The target is YgiN, a quinol monooxygenase from Kineococcus; the sequence shown may be one domain of the protein.

Target sequence: MSTPTAPGGPDGTNTYVLVVVLRARPGRAGQVLTRLHELAEVSLAEPGCLQYRVHRDVDDPATFALYEEWQDEAAWQRHDTGAQVVELLEALTPDLADPIAVRRLLPS

The site is a helical stretch from E73 to P94, together with loop residues R25, R28 and L96 to I100. A 90-residue minibinder meets it with two helices.

Starting binder: MSEIEKLRAEFKKETKKVIKRILKKSFKAGKEDVSEKLKELGDDPERKREELEAFRKWGKKQIAWLRELPKEHIRRGNRLLEGLDDEEEQ

Predicted starting complex, target first:
């Protein structure tokens, strides 16, 4: 019958998964990384946040990726439109070399 | 105007105001960086031209991104406020 759906699941009705890529301007990687860890700590305390992890690119020390998993899209929308993300974006954007890139993911 | 409609208008206004602040802060930081870099380059007009061009390219990317960001942010906020409308109408 139905294929197994993992808890926190692979179908679009269970969790909302995304990867966010950020690239720091020269000399700004430390500030960006610090801000991202602060955001991760706050985000993990938010209702509906299942995972929020900061990764560094192995080849480019100024590039970072966030892996985010939320209970549903509404939980992520509350996070994304909340004051904490807005304040972080305001503080972080001057240190970014590129626009923030976002990829929505489905399990495969 | 209902309370939800007032909240939508306020959210849109605040979002646009925040984006304007981000743009101002970003360009101020970028201008400071390029100014310091130009001082370090001394009398090297080709390298200075390259740094100014890099700053212009960066600024264009920031403007393009920040122009679209409030549209999506406002759309998401409006979807959340639509849920409150449904509750209020009960």
């Amino acid at each position: 019958m139905s294929t197994p759906t993992a808890p926190g699941g692979p179908d679009g009705t269970n969790t909302y998964v995304l990867v966010v890529v950020l690239r720091a301007r020269p000399g700004r990687a430390g500030q960006v990384l610090t801000r991202l860890h602060e955001l991760a700590e706050v985000s993990l305390a938010e209702p509906g946040c299942l995972q929020y992890r900061v990764h560094r690119d192995v080849d480019d020390p100024a590039t970072f990726a966030l892996y985010e998993e939320w209970q549903d899209e509404a939980a992520w929308q509350r996070h994304d439109t909340g004051a904490q993300v807005v304040e972080l974006l305001e503080a972080l954007t001057p240190d970014l070399a590129d626009p923030i890139a976002v990829r929505r993911l489905l399990p495969s | 105007m209902s309370e939800i409609e007032k909240l939508r208008a306020e959210f849109k206004k605040e979002t646009k105001k925040v984006i304007k602040r981000i743009l101002k802060k970003s360009f101020k930081a970028g201008k400071e960086d390029v100014s310091e870099k130009l001082k370090e380059l001394g009398d090297d007009p080709e390298r200075k031209r390259e740094e100014l061009e890099a700053f212009r390219k960066w600024g264009k990317k920031q403007i393009a991104w920040l122009r679209e960001l409030p549209k999506e942010h406002i759309r998401r906020g409006n979807r959340l406020l639509e849920g409150l409308d449904d509750e209020e109408e009960q």

All structures and outcomes here are computed predictions, with no affinity measurements behind them. Each trial mutates the template, meaning the best design so far, and is compared with it. Mutations always refer to binder residues.

## Trial 1: positions 33 and 61

Binder D33 forms salt bridges with target R25 and R28, while binder K61 pairs with target D98 and hydrogen-bonds to the A97 backbone. What does D33Q+K61V do?

Predicted affinity falls sharply, and the model cannot place the binder reliably. Both replacements are neutral, so lost charge pairing with the target loops is a likely cause, though the two mutations cannot be separated.

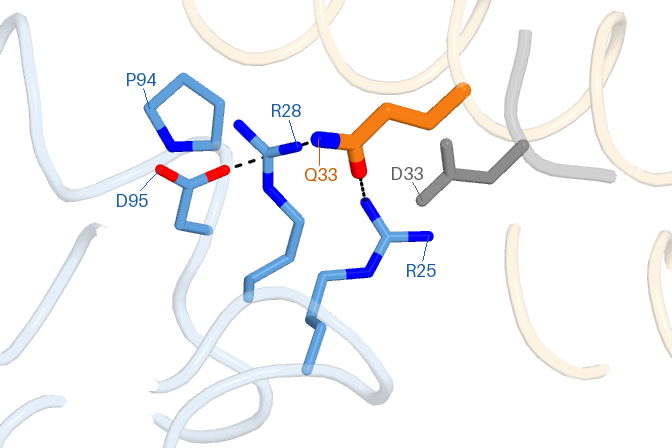
D33Q beside target R25 and R28, with the old side chain gray, the new one orange and target residues blue. Throughout, dashed lines are the polar contacts of just the one model drawn; the text goes by what most predictions agree on, which may be fewer bonds.

## Trial 2: positions 22, 56 and 76

Binder I22 rests against target L89, E90 and T93, and binder R56 has no steady contact. Binder R76 lies on target W76 and pairs with D80. How does I22M+R56I+R76K fare?

The modelled interface improves, and this becomes the template. Binder M22 and K76 keep their predecessors' partners, and I56 stays clear of the target. Binder L66 now reaches target T93, while binder D33 loses its packing on R25 but retains its salt bridges. Flexible methionine may fit the helix surface better, but no mutation is isolated.

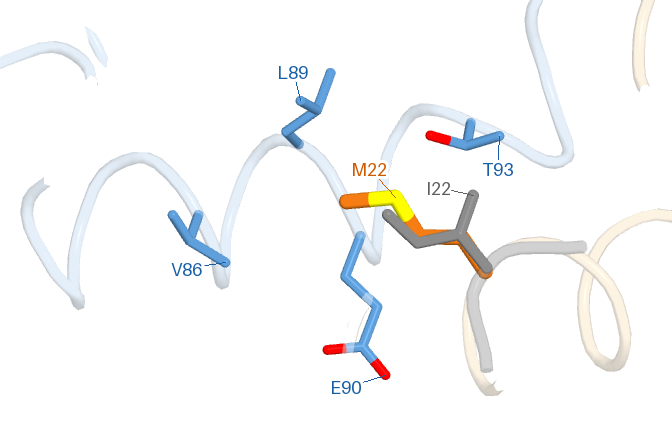
I22M among target V86, L89, E90 and T93.

## Trial 3: positions 69 and 76

Binder L69 grazes target L89, and binder K76 contacts target W76 and D80. What follows from L69N+K76L?

The result is a large predicted loss, with no dependable pose. Leucine cannot form the salt bridge, and asparagine puts a polar group in a hydrophobic position. Either could contribute.

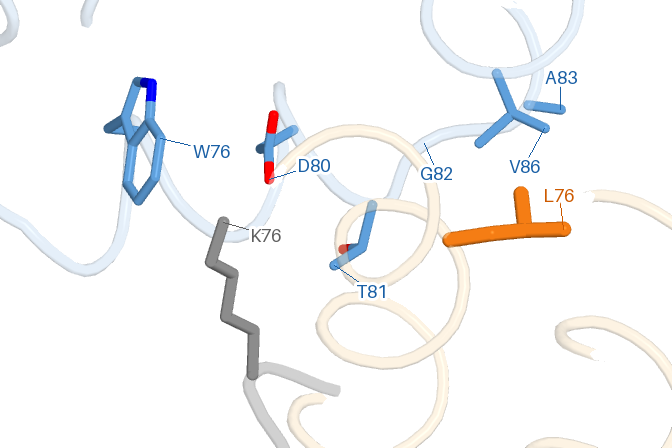
K76L laid onto the template's pose, near target W76, D80 and T81.

## Trial 4: positions 25, 66 and 69

Binder K25 pairs with target E90, binder L66 leans on target T93, and binder L69 brushes target L89. How does K25E+L66F+L69I compare?

The modelled interaction gets much weaker, and the binder's placement becomes uncertain. Glutamate would probably repel target E90, although the two hydrophobic changes could also disturb packing.

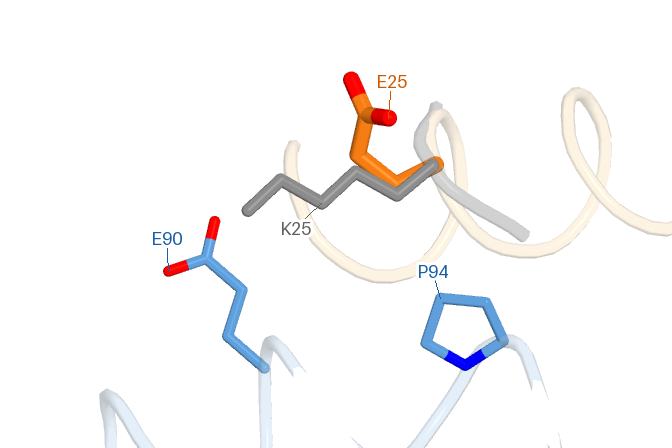
K25E near target E90 and P94.

## Trial 5: positions 30, 69, 76 and 80

Binder G30 and L69 lightly touch target R25 and L89, respectively. Binder K76 pairs with target D80, and binder L80 sits against target A74, Q77 and R78. What comes of G30R+L69I+K76D+L80V?

By the model, this variant is far less likely to bind, and no clear pose emerges. It plausibly sets like charges against target R25 and D80, while valine offers less packing surface than leucine.

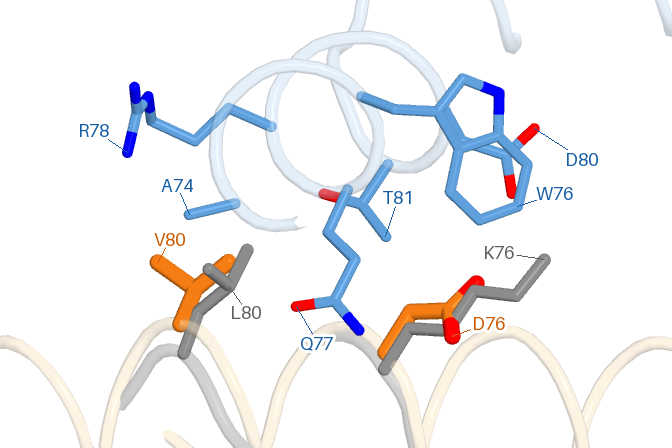
K76D+L80V laid onto the template's pose, near target W76, Q77, R78 and D80.

## Trial 6: positions 65 and 76

Binder W65 covers target T93, L96, P99 and I100, and binder K76 contacts target W76 and D80. What is the effect of W65F+K76R?

The modelled interface deteriorates. Binder R76 keeps lysine's contacts, but F65 reaches only target P99 and I100. Binder Q62 loses a hydrogen bond to the target T93 backbone, while binder H73 gains one to the D80 backbone. The smaller ring is a plausible cause, though arginine may share the blame.

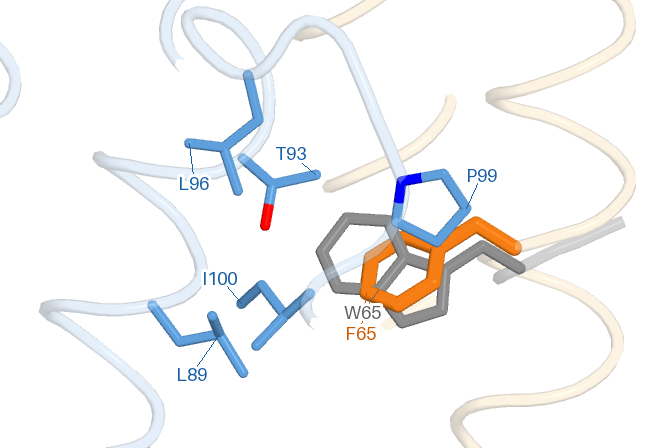
W65F beside target T93, L96, P99 and I100.

## Trial 7: positions 22, 33, 79 and 80

Binder M22 lies on target L89, E90 and T93, and binder D33 pairs with target R25 and R28. Binder R79 skims target E73 and Q77, and binder L80 meets target A74, Q77 and R78. What does M22F+D33N+R79A+L80M bring?

Predicted affinity drops steeply, leaving no reliable pose. As in trial 1, position 33 loses its charge, and a rigid ring at 22 may crowd the target helix. Neither explanation is tested alone.

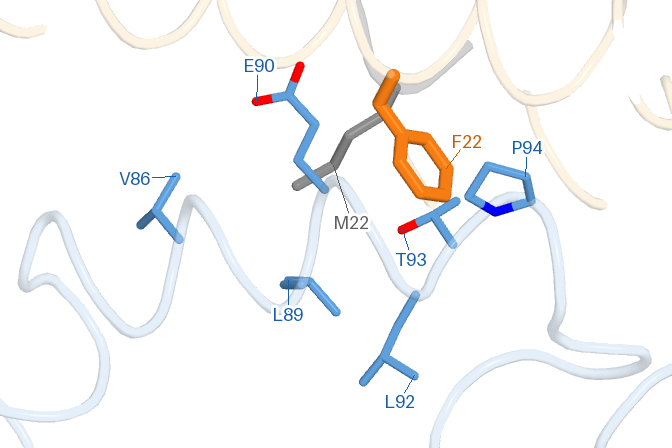
M22F laid onto the template's pose, near target L89, E90 and T93.

## Trial 8: positions 11, 29 and 73

Binder F11 and H73 both rest on target T81, while binder A29 just reaches target R25, R28 and P94. How does F11Q+A29S+H73D turn out?

A large predicted loss follows, and the model finds no convincing arrangement. Both rings around target T81 are gone, and the new aspartate may be repelled by target D80.

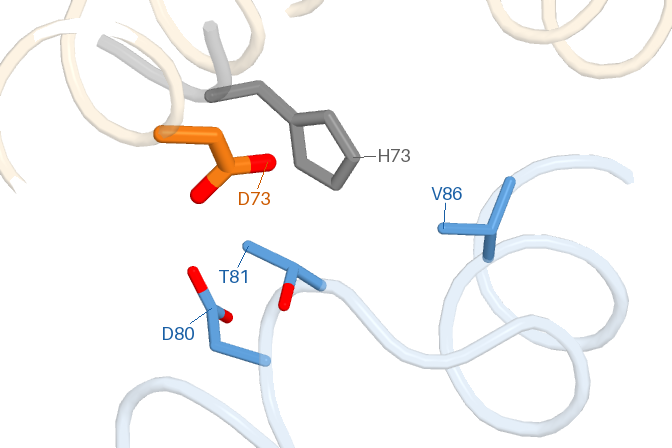
H73D laid onto the template's pose, near target D80, T81 and V86.

## Trial 9: positions 11 and 16

Binder F11 contacts target T81, whereas binder K16 has no lasting partner on the target. What happens with F11W+K16L?

Predicted affinity rises, and both mutations join the template. Binder W11 still meets target T81, and L16 makes no steady contact. A broader ring may cover the threonine better, or leucine may stabilize the binder; the contacts do not decide between them.

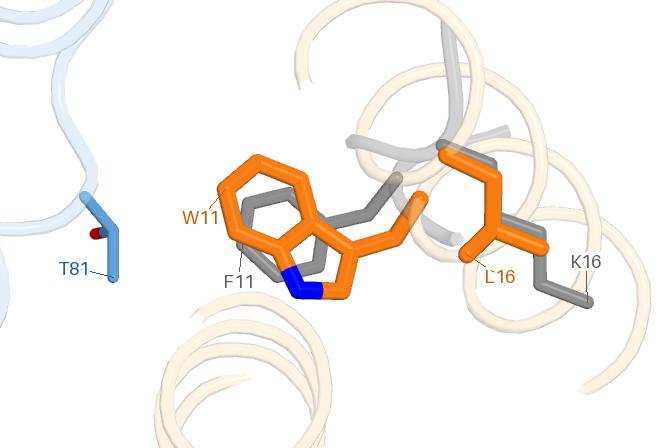
F11W+K16L, shown with target T81.

## Trial 10: position 79

Binder R79 now only brushes target Q77. What does R79E do on its own?

The modelled interaction gets stronger, so E79 is carried forward. It hydrogen-bonds to target Q77, while binder K76 loses some packing against target D80. Glutamate also sits near the like-charged target E73, so the new hydrogen bond may outweigh some repulsion.

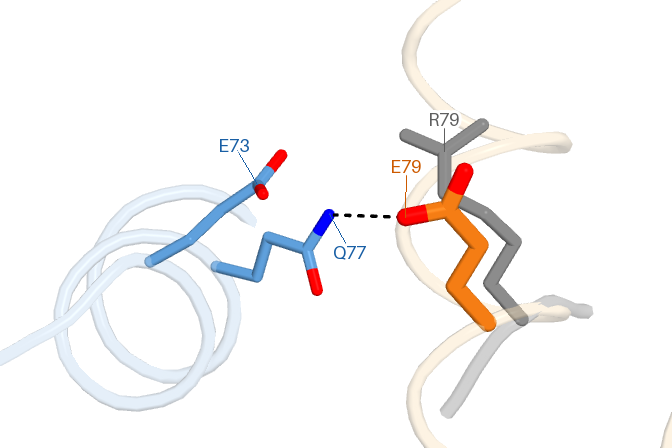
R79E beside target E73 and Q77.

## Trial 11: positions 25, 61, 65 and 79

Binder K25 and K61 pair with target E90 and D98, respectively. Binder W65 spans target L89, T93, L96, P99 and I100, and binder E79 bonds to target Q77. What results from K25Y+K61Y+W65Y+E79R?

The modelled interface deteriorates badly, and the pose is unresolved. Giving up both lysine salt bridges, shrinking the ring at 65 and reversing trial 10 probably add up.

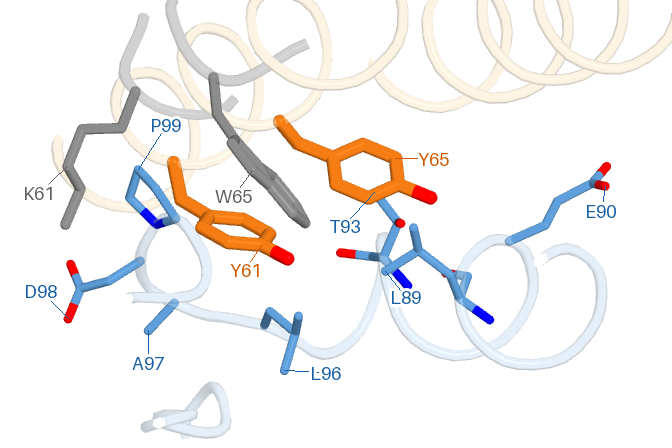
W65Y+K61Y laid onto the template's pose, near target T93, L96, D98 and P99.

## Trial 12: positions 61 and 75

Binder K61 engages target D98 and the A97 backbone but also lies near the positive target R23. Binder R75 grazes target Q77. How does K61E+R75Y perform?

This design is much less likely to bind, by the model, and has no trustworthy pose. Repulsion from target D98 may exceed any attraction to R23, though tyrosine at 75 could also matter.

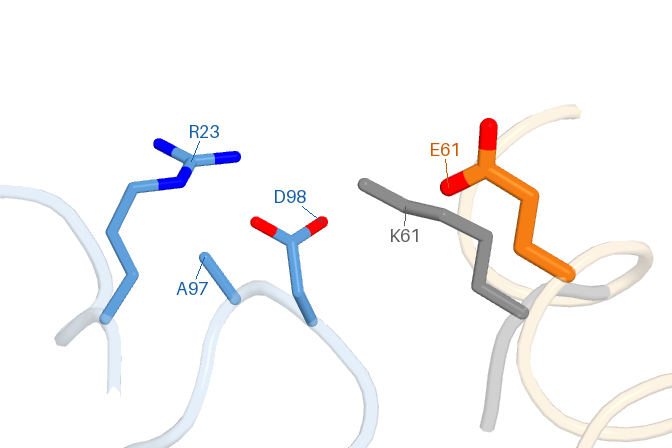
K61E laid onto the template's pose, near target R23, A97 and D98.

## Trial 13: positions 26 and 75

Binder S26 lightly contacts target T93 and P94, as binder R75 does target Q77. What does S26R+R75K change?

Predicted affinity falls a long way, with no settled placement. Lysine preserves the charge at 75, so suspicion leans toward position 26, where arginine may not fit the space that serine occupies.

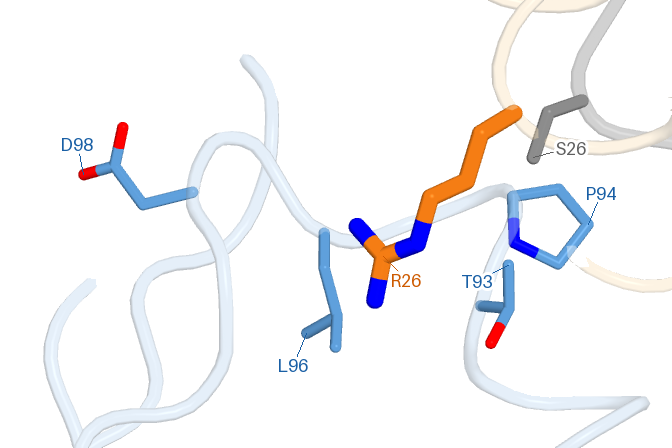
S26R near target T93, P94, L96 and D98.

## Trial 14: positions 31, 70 and 85

Binder K31, P70 and D85 have no steady target contacts. What is the result of K31R+P70G+D85E?

Predicted affinity is essentially unchanged, and the template stays. The new residues also remain off the target, which probably explains the outcome. Elsewhere, binder L69 settles against target L89 and binder M22 loses contact with target T93.

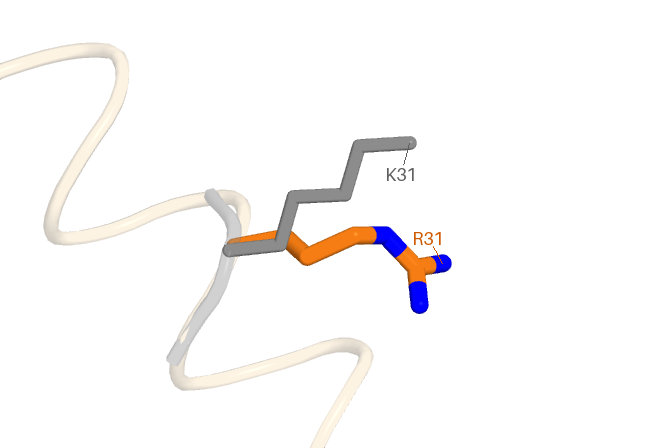
K31R, with no target residue close enough to be drawn.

## Trial 15: positions 26, 30, 61 and 75

Binder S26 brushes target T93 and P94, binder G30 target R25, and binder R75 target Q77. Binder K61 engages target A97 and D98, close to R23. Where does S26A+G30D+K61R+R75L lead?

It brings a large predicted loss and an uncertain pose. Position 61 stays positive, so lost charge there cannot be the reason. Arginine's shape or a side chain replacing G30 might interfere, but the contacts leave this unexplained.

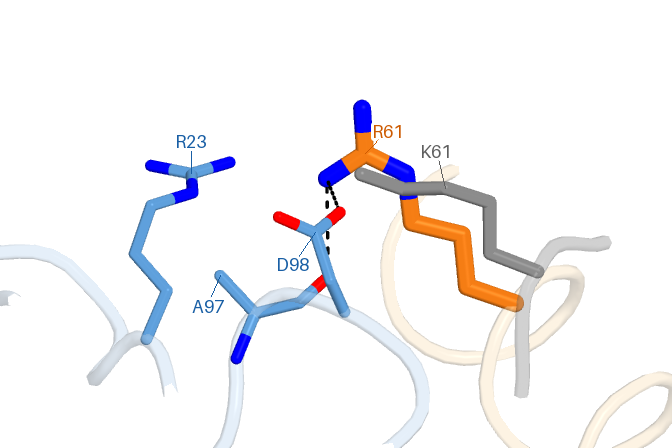
K61R near target R23, A97 and D98.

## Trial 16: position 76

Binder K76 lies along target W76 and Q77 and pairs with D80. What does K76A do alone?

The modelled interaction gets weaker. Alanine reaches only target Q77. Packing on target W76 and the salt bridge disappear together, so either could account for the difference.

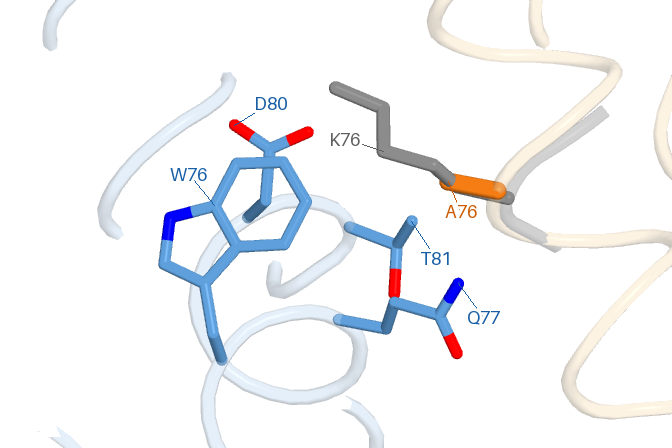
K76A among target W76, Q77, D80 and T81.

## Trial 17: positions 23, 70, 76 and 85

Binder L23, P70 and D85 make no steady target contact, while binder K76 meets target W76, Q77 and D80. How does L23Q+P70G+K76I+D85E fare?

There is a predicted gain, and all four mutations are kept. Of these, only I76 steadily touches the target, at W76, Q77 and T81. Binder H73 gains hydrogen bonds to target D80 and its backbone. Binder V18 leaves target V86, binder L80 leaves target A74, and binder K61 is no longer close to target R23.

Packing at 76, with histidine attending to target D80, may make up for the lost salt bridge. P70G and D85E were part of the neutral trial 14, which points toward K76I or L23Q without isolating either. Leucine at 76 fared very differently in the model in trial 3, perhaps because of its shape or the accompanying L69N.

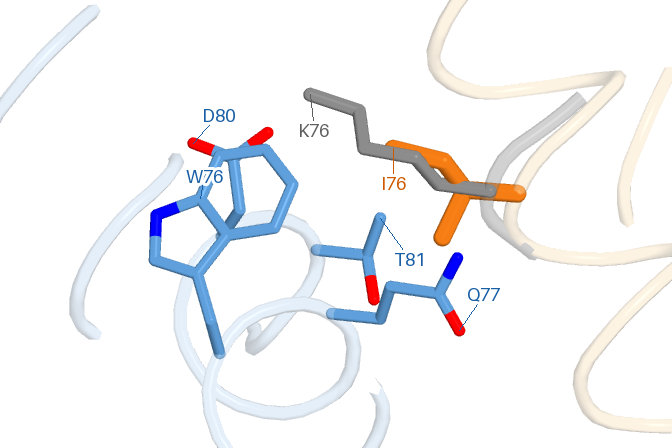
K76I among target W76, Q77, D80 and T81.

## What the target favors

The best design overall comes from trial 17 and carries F11W+K16L+I22M+L23Q+R56I+P70G+K76I+R79E+D85E. Its modelled interface is confidently placed and greatly improved over the start.

Final binder: MSEIEKLRAEWKKETLKVIKRMQKKSFKAGKEDVSEKLKELGDDPERKREELEAFIKWGKKQIAWLRELGKEHIRIGNELLEGLEDEEEQ

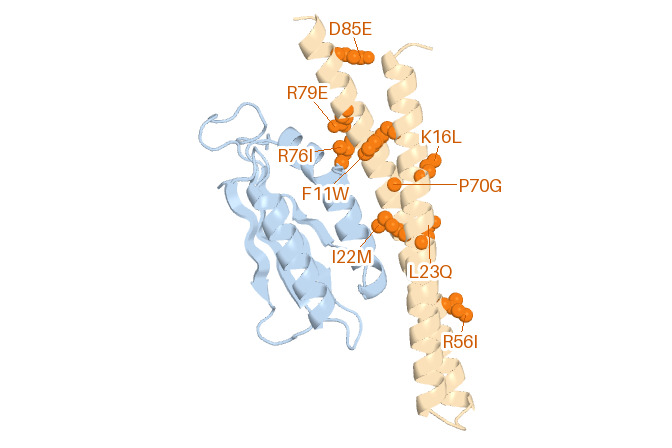
The final complex, with the target pale blue, the binder pale orange and side chains that differ from the start as orange spheres.

Along the target loops, the predictions favor an acid at binder 33 for target R25 and R28, and lysine at binder 61 for target D98. They retain binder W58 against target R25 and A97, and favor tryptophan at binder 65 over target T93, L96, P99 and I100. Binder Q62 adds a hydrogen bond to the target T93 backbone.

Along the target's helical stretch, they favor positive binder R21 and K25 around target E90, with methionine at binder 22 against target L89. Target T81 suits rings at binder 11 and 73, with histidine at 73 also bonding to target D80. Binder 76 needs enough side chain to reach target W76, as lysine and isoleucine do. Glutamate at binder 79 and leucine at 80 complete the contact around target Q77 and R78.

The predictions argue against removing or reversing the charges at binder 25, 33 and 61, shrinking the ring at 65, adding bulk at 26 or 30, and placing acids opposite target D80. Most of these warnings come from combined mutations; only the predicted gain from R79E and the predicted loss from K76A rest on single changes.